# Fitting a nanobody to the helical face of PZ12b

A surface that mixes charged and nonpolar groups poses a chemical problem: a binder must cover the nonpolar parts without stranding charges away from water. The site considered here, on PZ12b from Campylobacterales, was of this kind, with lysines and aspartates among leucines and a tyrosine, and a strand beside the helices.

Target sequence: MLTIETSKKFDKDLKILVKNGFDLKLLYKVVGNLATEQPLEPKYKDHPLKGDLKDFRECHLKPDLLLVCQIKKQENTLFLVRLGSHSELF

Starting nanobody: EVQLVESGGGLVQPGRSLTLSCAASGFTVSGYITGWYRQAPGKQRELVAAILSRFPDYADSVKGRFTISRDNAKNSIYLQMNSLRPEDTALYYCARGIRLDEEVTAEYWGQGTQVTVSS

The structures and binding effects described here, however plausible, were all computed rather than measured. Numbering is sequential along each chain and follows no antibody scheme.

In the starting model, the binder's CDR1 met the target strand through a backbone hydrogen bond from G31 to target I4. CDR2 lay against target D11, L14, K15, L24, K25 and Y28, while CDR3 reached from target K25 to T36 and also touched M1. Each round tested substitutions in the incumbent, the best design so far.

## CDR2 and the target helices

In round 1, following R to Y at position 54 and L to V at position 100, the complex showed greatly impaired predicted binding. Binder R54 had formed a salt bridge with target D11, and L100, in CDR3, had rested against target K25, Y28 and K29. The variant could not be placed reliably, and the effects of lost charge and shorter reach could not be separated.

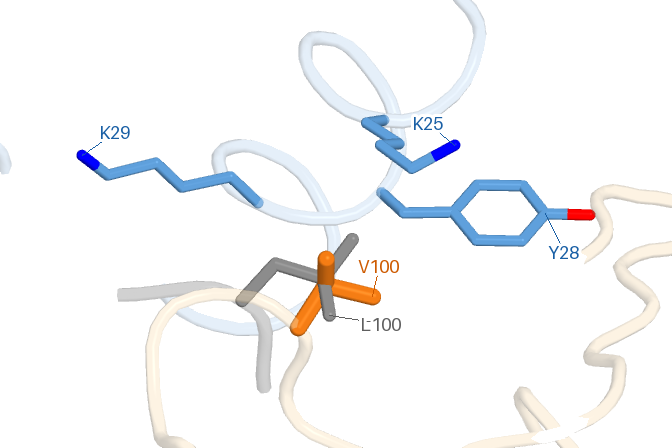
L to V at position 100, with the old side chain gray, the new one orange, and target K25, Y28 and K29 blue. Dashes in these pictures mark polar contacts in a single prediction; the text counts only contacts that most of the models share.

Upon substitution of F to I at position 55 in round 2, the complex was predicted to form far less readily. F55 had nestled among target D11, L14, K15 and L24, its backbone hydrogen-bonded to Y28. Isoleucine gave no dependable binding geometry, suggesting that hydrophobicity alone could not replace the flat ring.

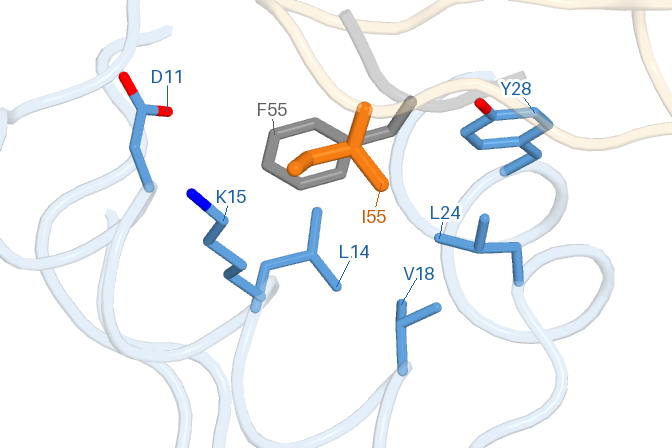
F to I at position 55, beside target D11, L14, K15, V18, L24 and Y28.

Swapped into the incumbent in round 3, D to Y at position 57 boosted predicted binding. D57 had touched target L24 and formed a salt bridge with K25, but sat near the like charge of target D23. Y57 instead lay against target K25 and Y28. Binder I33 also gained contact with target I4, while binder Y58 lost its backbone hydrogen bond to K25. Relief of repulsion and added aromatic packing probably outweighed the lost polar bonds, and Y57 was carried forward.

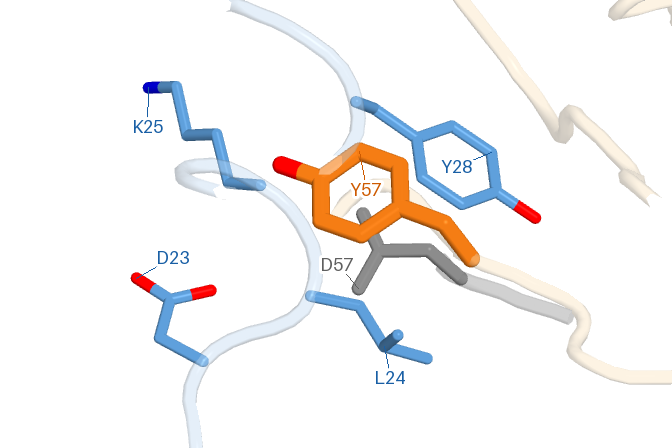
D to Y at position 57, beside target D23, L24, K25 and Y28.

With F to G at position 55 and Y to D at position 57 in place, predicted binding in round 4 was far weaker than for the incumbent. The pair removed the rings that had met target L14, K15, K25 and Y28 and restored a negative charge. No credible complex emerged.

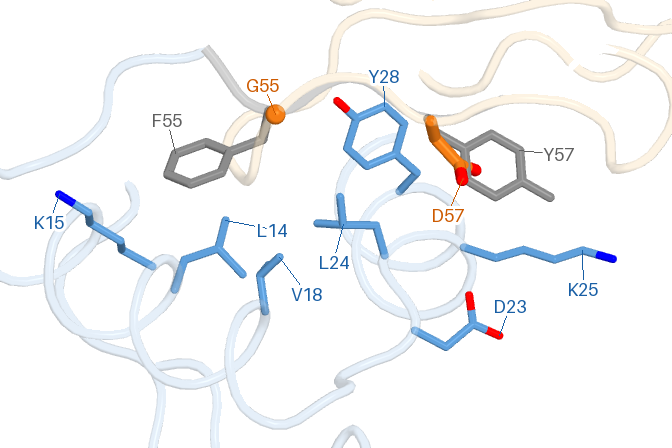
F to G at position 55 and Y to D at position 57, laid onto the earlier design's pose near target L14, D23, K25 and Y28.

Round 5 tested F to G at position 55 alone: by prediction, a much worse binder. Glycine offered no side chain to target L14, K15 and L24, and the nanobody found no settled position even with Y57 retained.

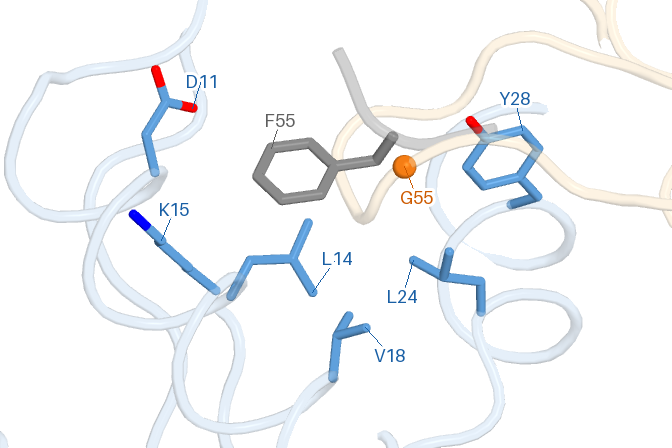
F to G at position 55, laid onto the earlier design's pose near target L14, K15, L24 and Y28.

## The target strand and the adjoining helical surface

In round 6, following Y to E at position 32 and G to L at position 97, modelled binding was severely impaired. Binder Y32 had only grazed target M1, L2 and T3, and G97 had grazed M1. Such light contacts did not explain the loss, and the variant's placement was too uncertain to help.

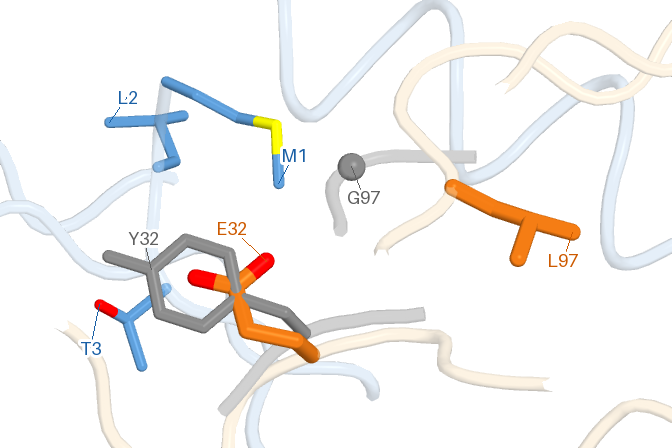
Y to E at position 32 and G to L at position 97, near target M1, L2 and T3.

Upon L to Q at position 52 and F to T at position 55 in round 7, the complex was expected to form far less readily. L52 had bridged target I4 and Y28, with a backbone hydrogen bond to the latter, while F55 had covered target L14 and L24. No reliable arrangement remained. Polar groups probably suited these surfaces poorly, although neither substitution was isolated.

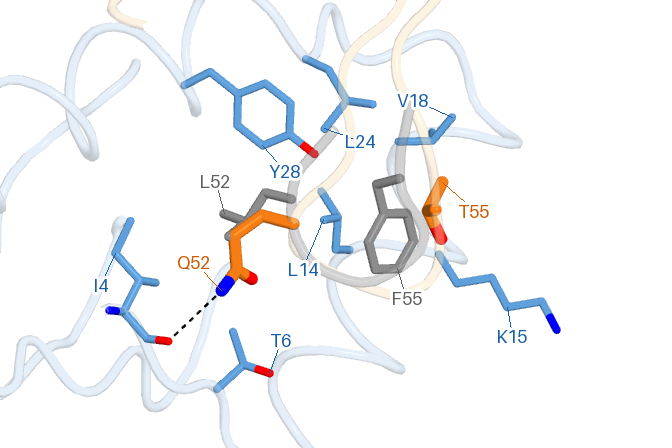
L to Q at position 52 and F to T at position 55, near target I4, L14, L24 and Y28.

Introduced in round 8, G to E at position 31 and Y to N at position 32 left predicted binding about the same. E31 kept the backbone bond to target I4 and added packing against T3, but approached the negative charge of target E5. N32, like the tyrosine, made only glancing contact. Binder I33 and L52 gained contact with target V31 and L27, respectively, and the A50 backbone bonded to target Y28. Repulsion may have offset these gains, and the incumbent stayed.

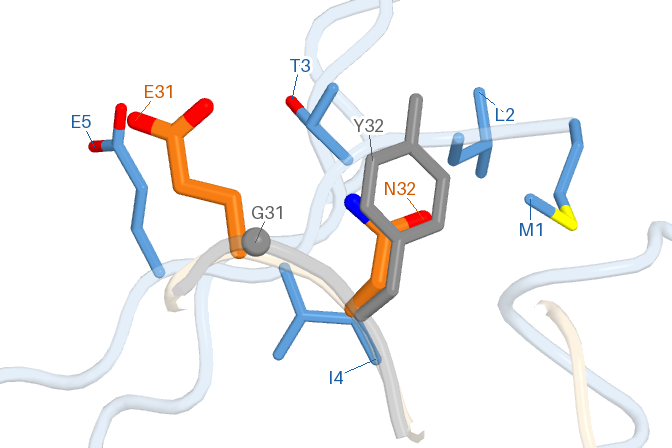
G to E at position 31 and Y to N at position 32, along target M1 to E5.

With G to D at position 97 and R to T at position 99, computed binding in round 9 was weaker. R99 had lain across target G32 and T36 and hydrogen-bonded to N33, whereas the shorter T99 reached only G32. D97 pressed against target M1, but binder E107 lost its contact there. Either substitution could have been responsible.

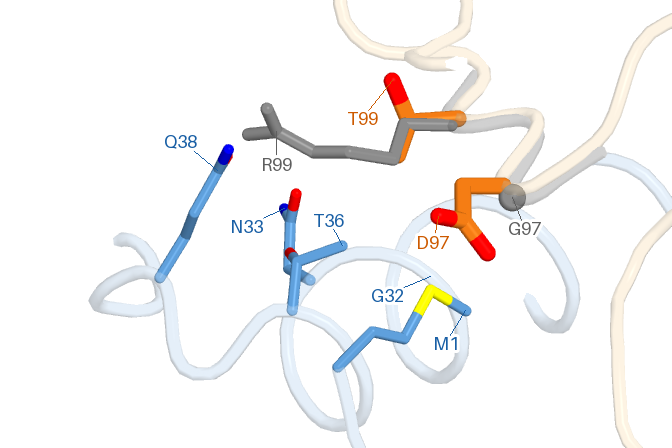
G to D at position 97 and R to T at position 99, near target M1, G32, N33 and T36.

Round 10 tested L to V at position 52: a much worse binder in the model. Leucine had spanned target I4 and Y28, whereas valine yielded no trustworthy complex. Being shorter and branched nearer the backbone, it probably could not fill the same space.

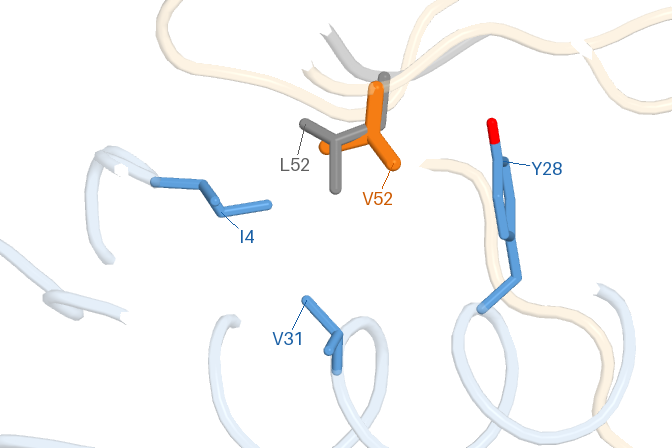
L to V at position 52, beside target I4, Y28 and V31.

## The helical face under CDR2 and CDR3

In round 11, following F to N at position 55 and Y to R at position 57, predicted binding fell sharply. Both aromatic side chains were gone, and the binder's orientation became uncertain. An amide among the target's leucines and a positive charge near target K25 were each plausible liabilities.

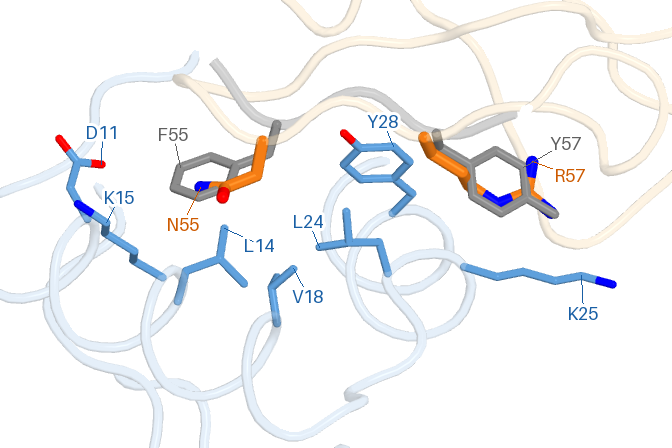
F to N at position 55 and Y to R at position 57, near target L14, L24, K25 and Y28.

Upon I to D at position 98 in round 12, the complex was predicted to form far less readily. I98 had merely brushed target G32. D98 contacted target M1 and T36, but binder L100 lost target K25 and K29, and binder E107 lost M1. The isoleucine may therefore have served to hold CDR3 in shape.

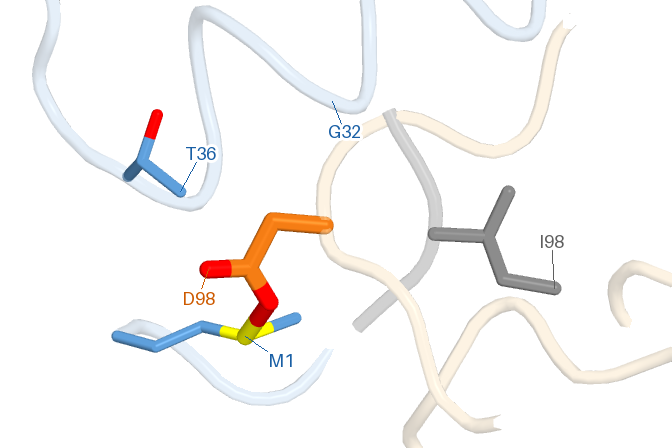
I to D at position 98, near target M1, G32 and T36.

Swapped into the incumbent in round 13, F to L at position 55 greatly impaired predicted binding. Leucine kept the backbone bond to target Y28 and the contact with L14, but gave up D11, K15 and L24. It apparently covered too little of the surface occupied by the ring.

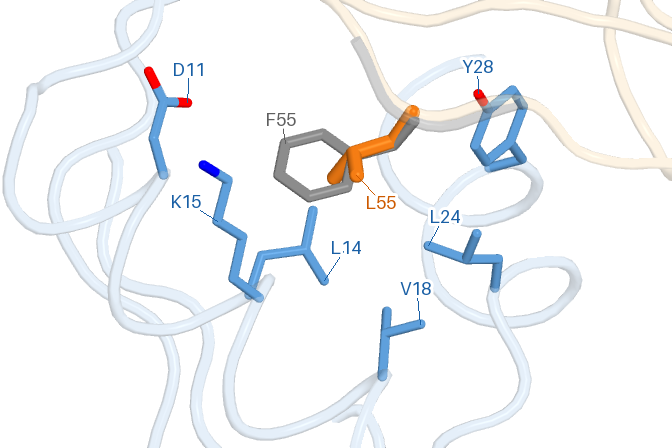
F to L at position 55, beside target D11, L14, K15, L24 and Y28.

With F to V at position 55 in round 14, modelled binding was weaker than for the incumbent. Valine lost target D11 and K15 but retained L14, L24 and the backbone bond to Y28, while binder S53 gained a hydrogen bond to target D11. This may explain why it cost less than leucine or isoleucine; size alone did not order the results.

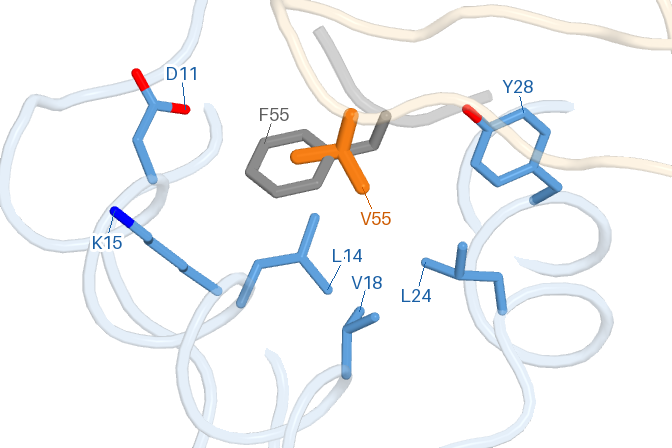
F to V at position 55, beside target D11, L14, K15, L24 and Y28.

Round 15 combined L to M at position 100 with V to P at position 104: by prediction, a better binder. M100 lay against target K25, Y28 and K29 as leucine had, and position 104 made no lasting target contact before or after. Binder D101 gained a hydrogen bond to target N33, while binder A50 lost contact with Y28. Flexible methionine may have fitted better, or proline may have steadied the loop. Both were carried forward, with the credit unresolved.

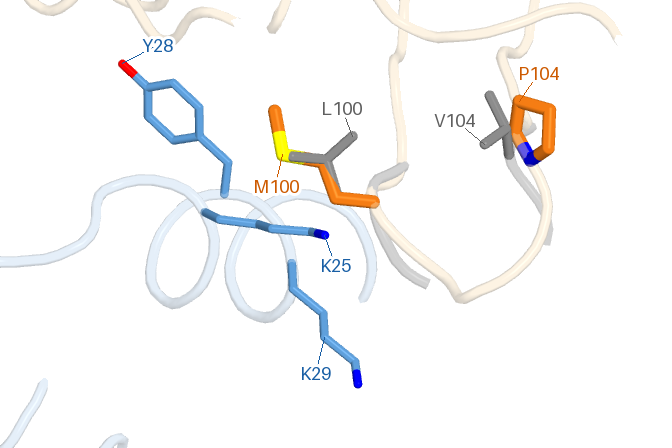
L to M at position 100 and V to P at position 104, with target K25, Y28 and K29.

In round 16, following F to L at position 55 in the new incumbent, predicted binding was greatly impaired. Leucine again kept only target L14 and the backbone bond to Y28, and binder Y57 lost a contact it had acquired with target L24. New contacts from binder A50 to target Y28 and binder S53 to target D11 evidently did not compensate.

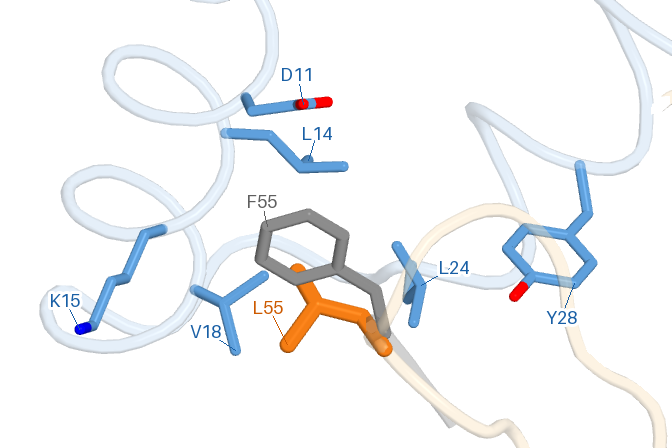
F to L at position 55, among target D11, L14, K15, V18, L24 and Y28.

Upon D to H at position 101 in round 17, the complex was expected to form less readily. Histidine only skimmed target N33, where aspartate had made a hydrogen bond, and binder Y57 slipped off target L24. The small carboxylate probably suited the asparagine's amide better.

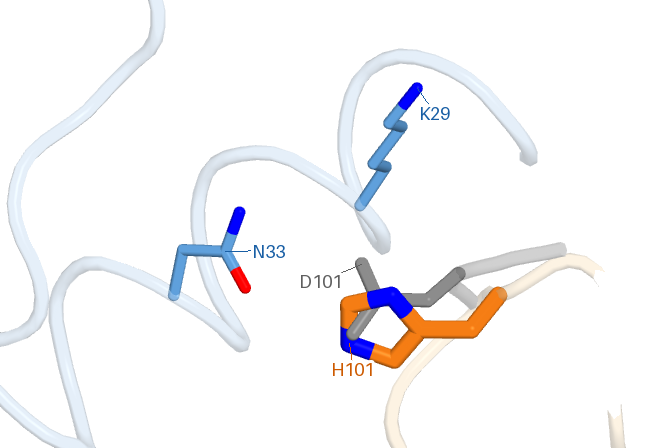
D to H at position 101, near target K29 and N33.

## The rim at the target's N-terminus

Introduced in round 18, S to K at position 30 did not appreciably alter predicted binding. Both side chains scarcely reached target I4. The salt bridge from binder R54 to target D11, absent in the incumbent, reappeared without evident benefit, and S30 was retained.

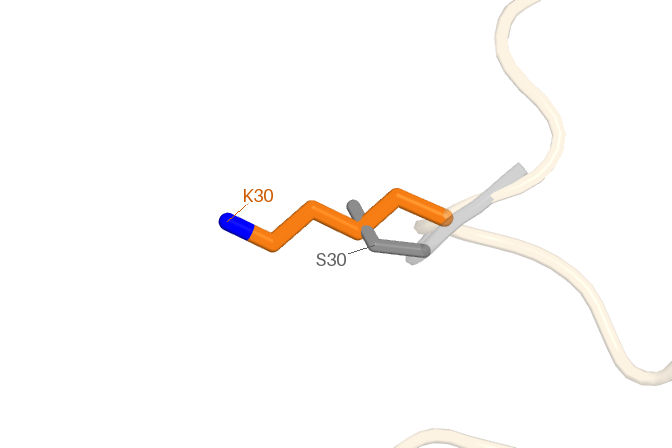
S to K at position 30, with no target residue close enough to be drawn.

With E to D at position 107 in place, predicted binding in round 19 was stronger than for the incumbent. The shorter acid preserved both the charge and the contact with target M1, and binder Y32 now settled against that methionine too. Shortening the side chain may have allowed a closer fit, and D107 was kept.

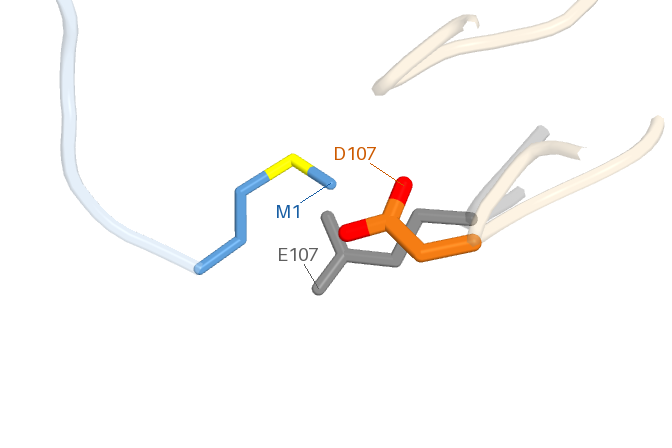
E to D at position 107, beside target M1.

## The interface as a whole

The best design carried Y57, M100, P104 and D107. It was predicted to bind far better than the starting nanobody, and its interface was modelled with confidence.

Final sequence: EVQLVESGGGLVQPGRSLTLSCAASGFTVSGYITGWYRQAPGKQRELVAAILSRFPYYADSVKGRFTISRDNAKNSIYLQMNSLRPEDTALYYCARGIRMDEEPTADYWGQGTQVTVSS

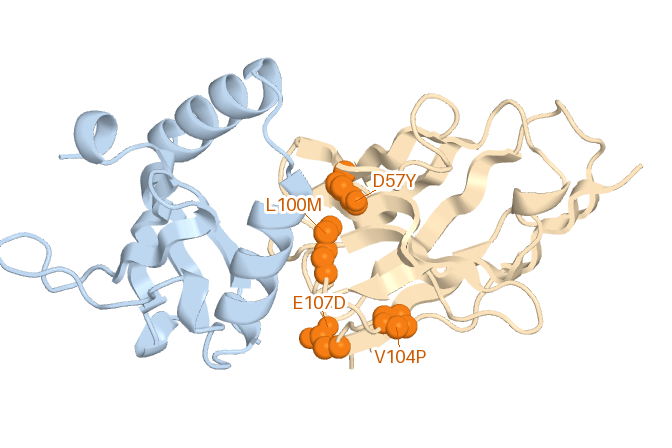
The final complex, with the target pale blue, the binder pale orange and the side chains that differ from the start as orange spheres.

The predictions favored a nonpolar, aromatic core in CDR2: phenylalanine at position 55 against target L14, K15 and L24, leucine at 52 between target I4 and Y28, and tyrosine at 57 over target L24, K25 and Y28. In CDR1, I33 added packing, and the backbone at position 31 bonded to target I4 with either residue tried.

In CDR3, they favored a long arginine at 99, which finally lay along target G32, N33 and T36 and hydrogen-bonded to Q38. They also favored methionine at 100 together with proline at 104, aspartate at 101 facing target N33, and aspartate at 107 beside target M1.

The predictions argued against replacing F55, even with an aliphatic residue, against shortening L52, against putting an acid at position 57 near target D23, and against exchanging I98 for aspartate, however little that isoleucine touched the target.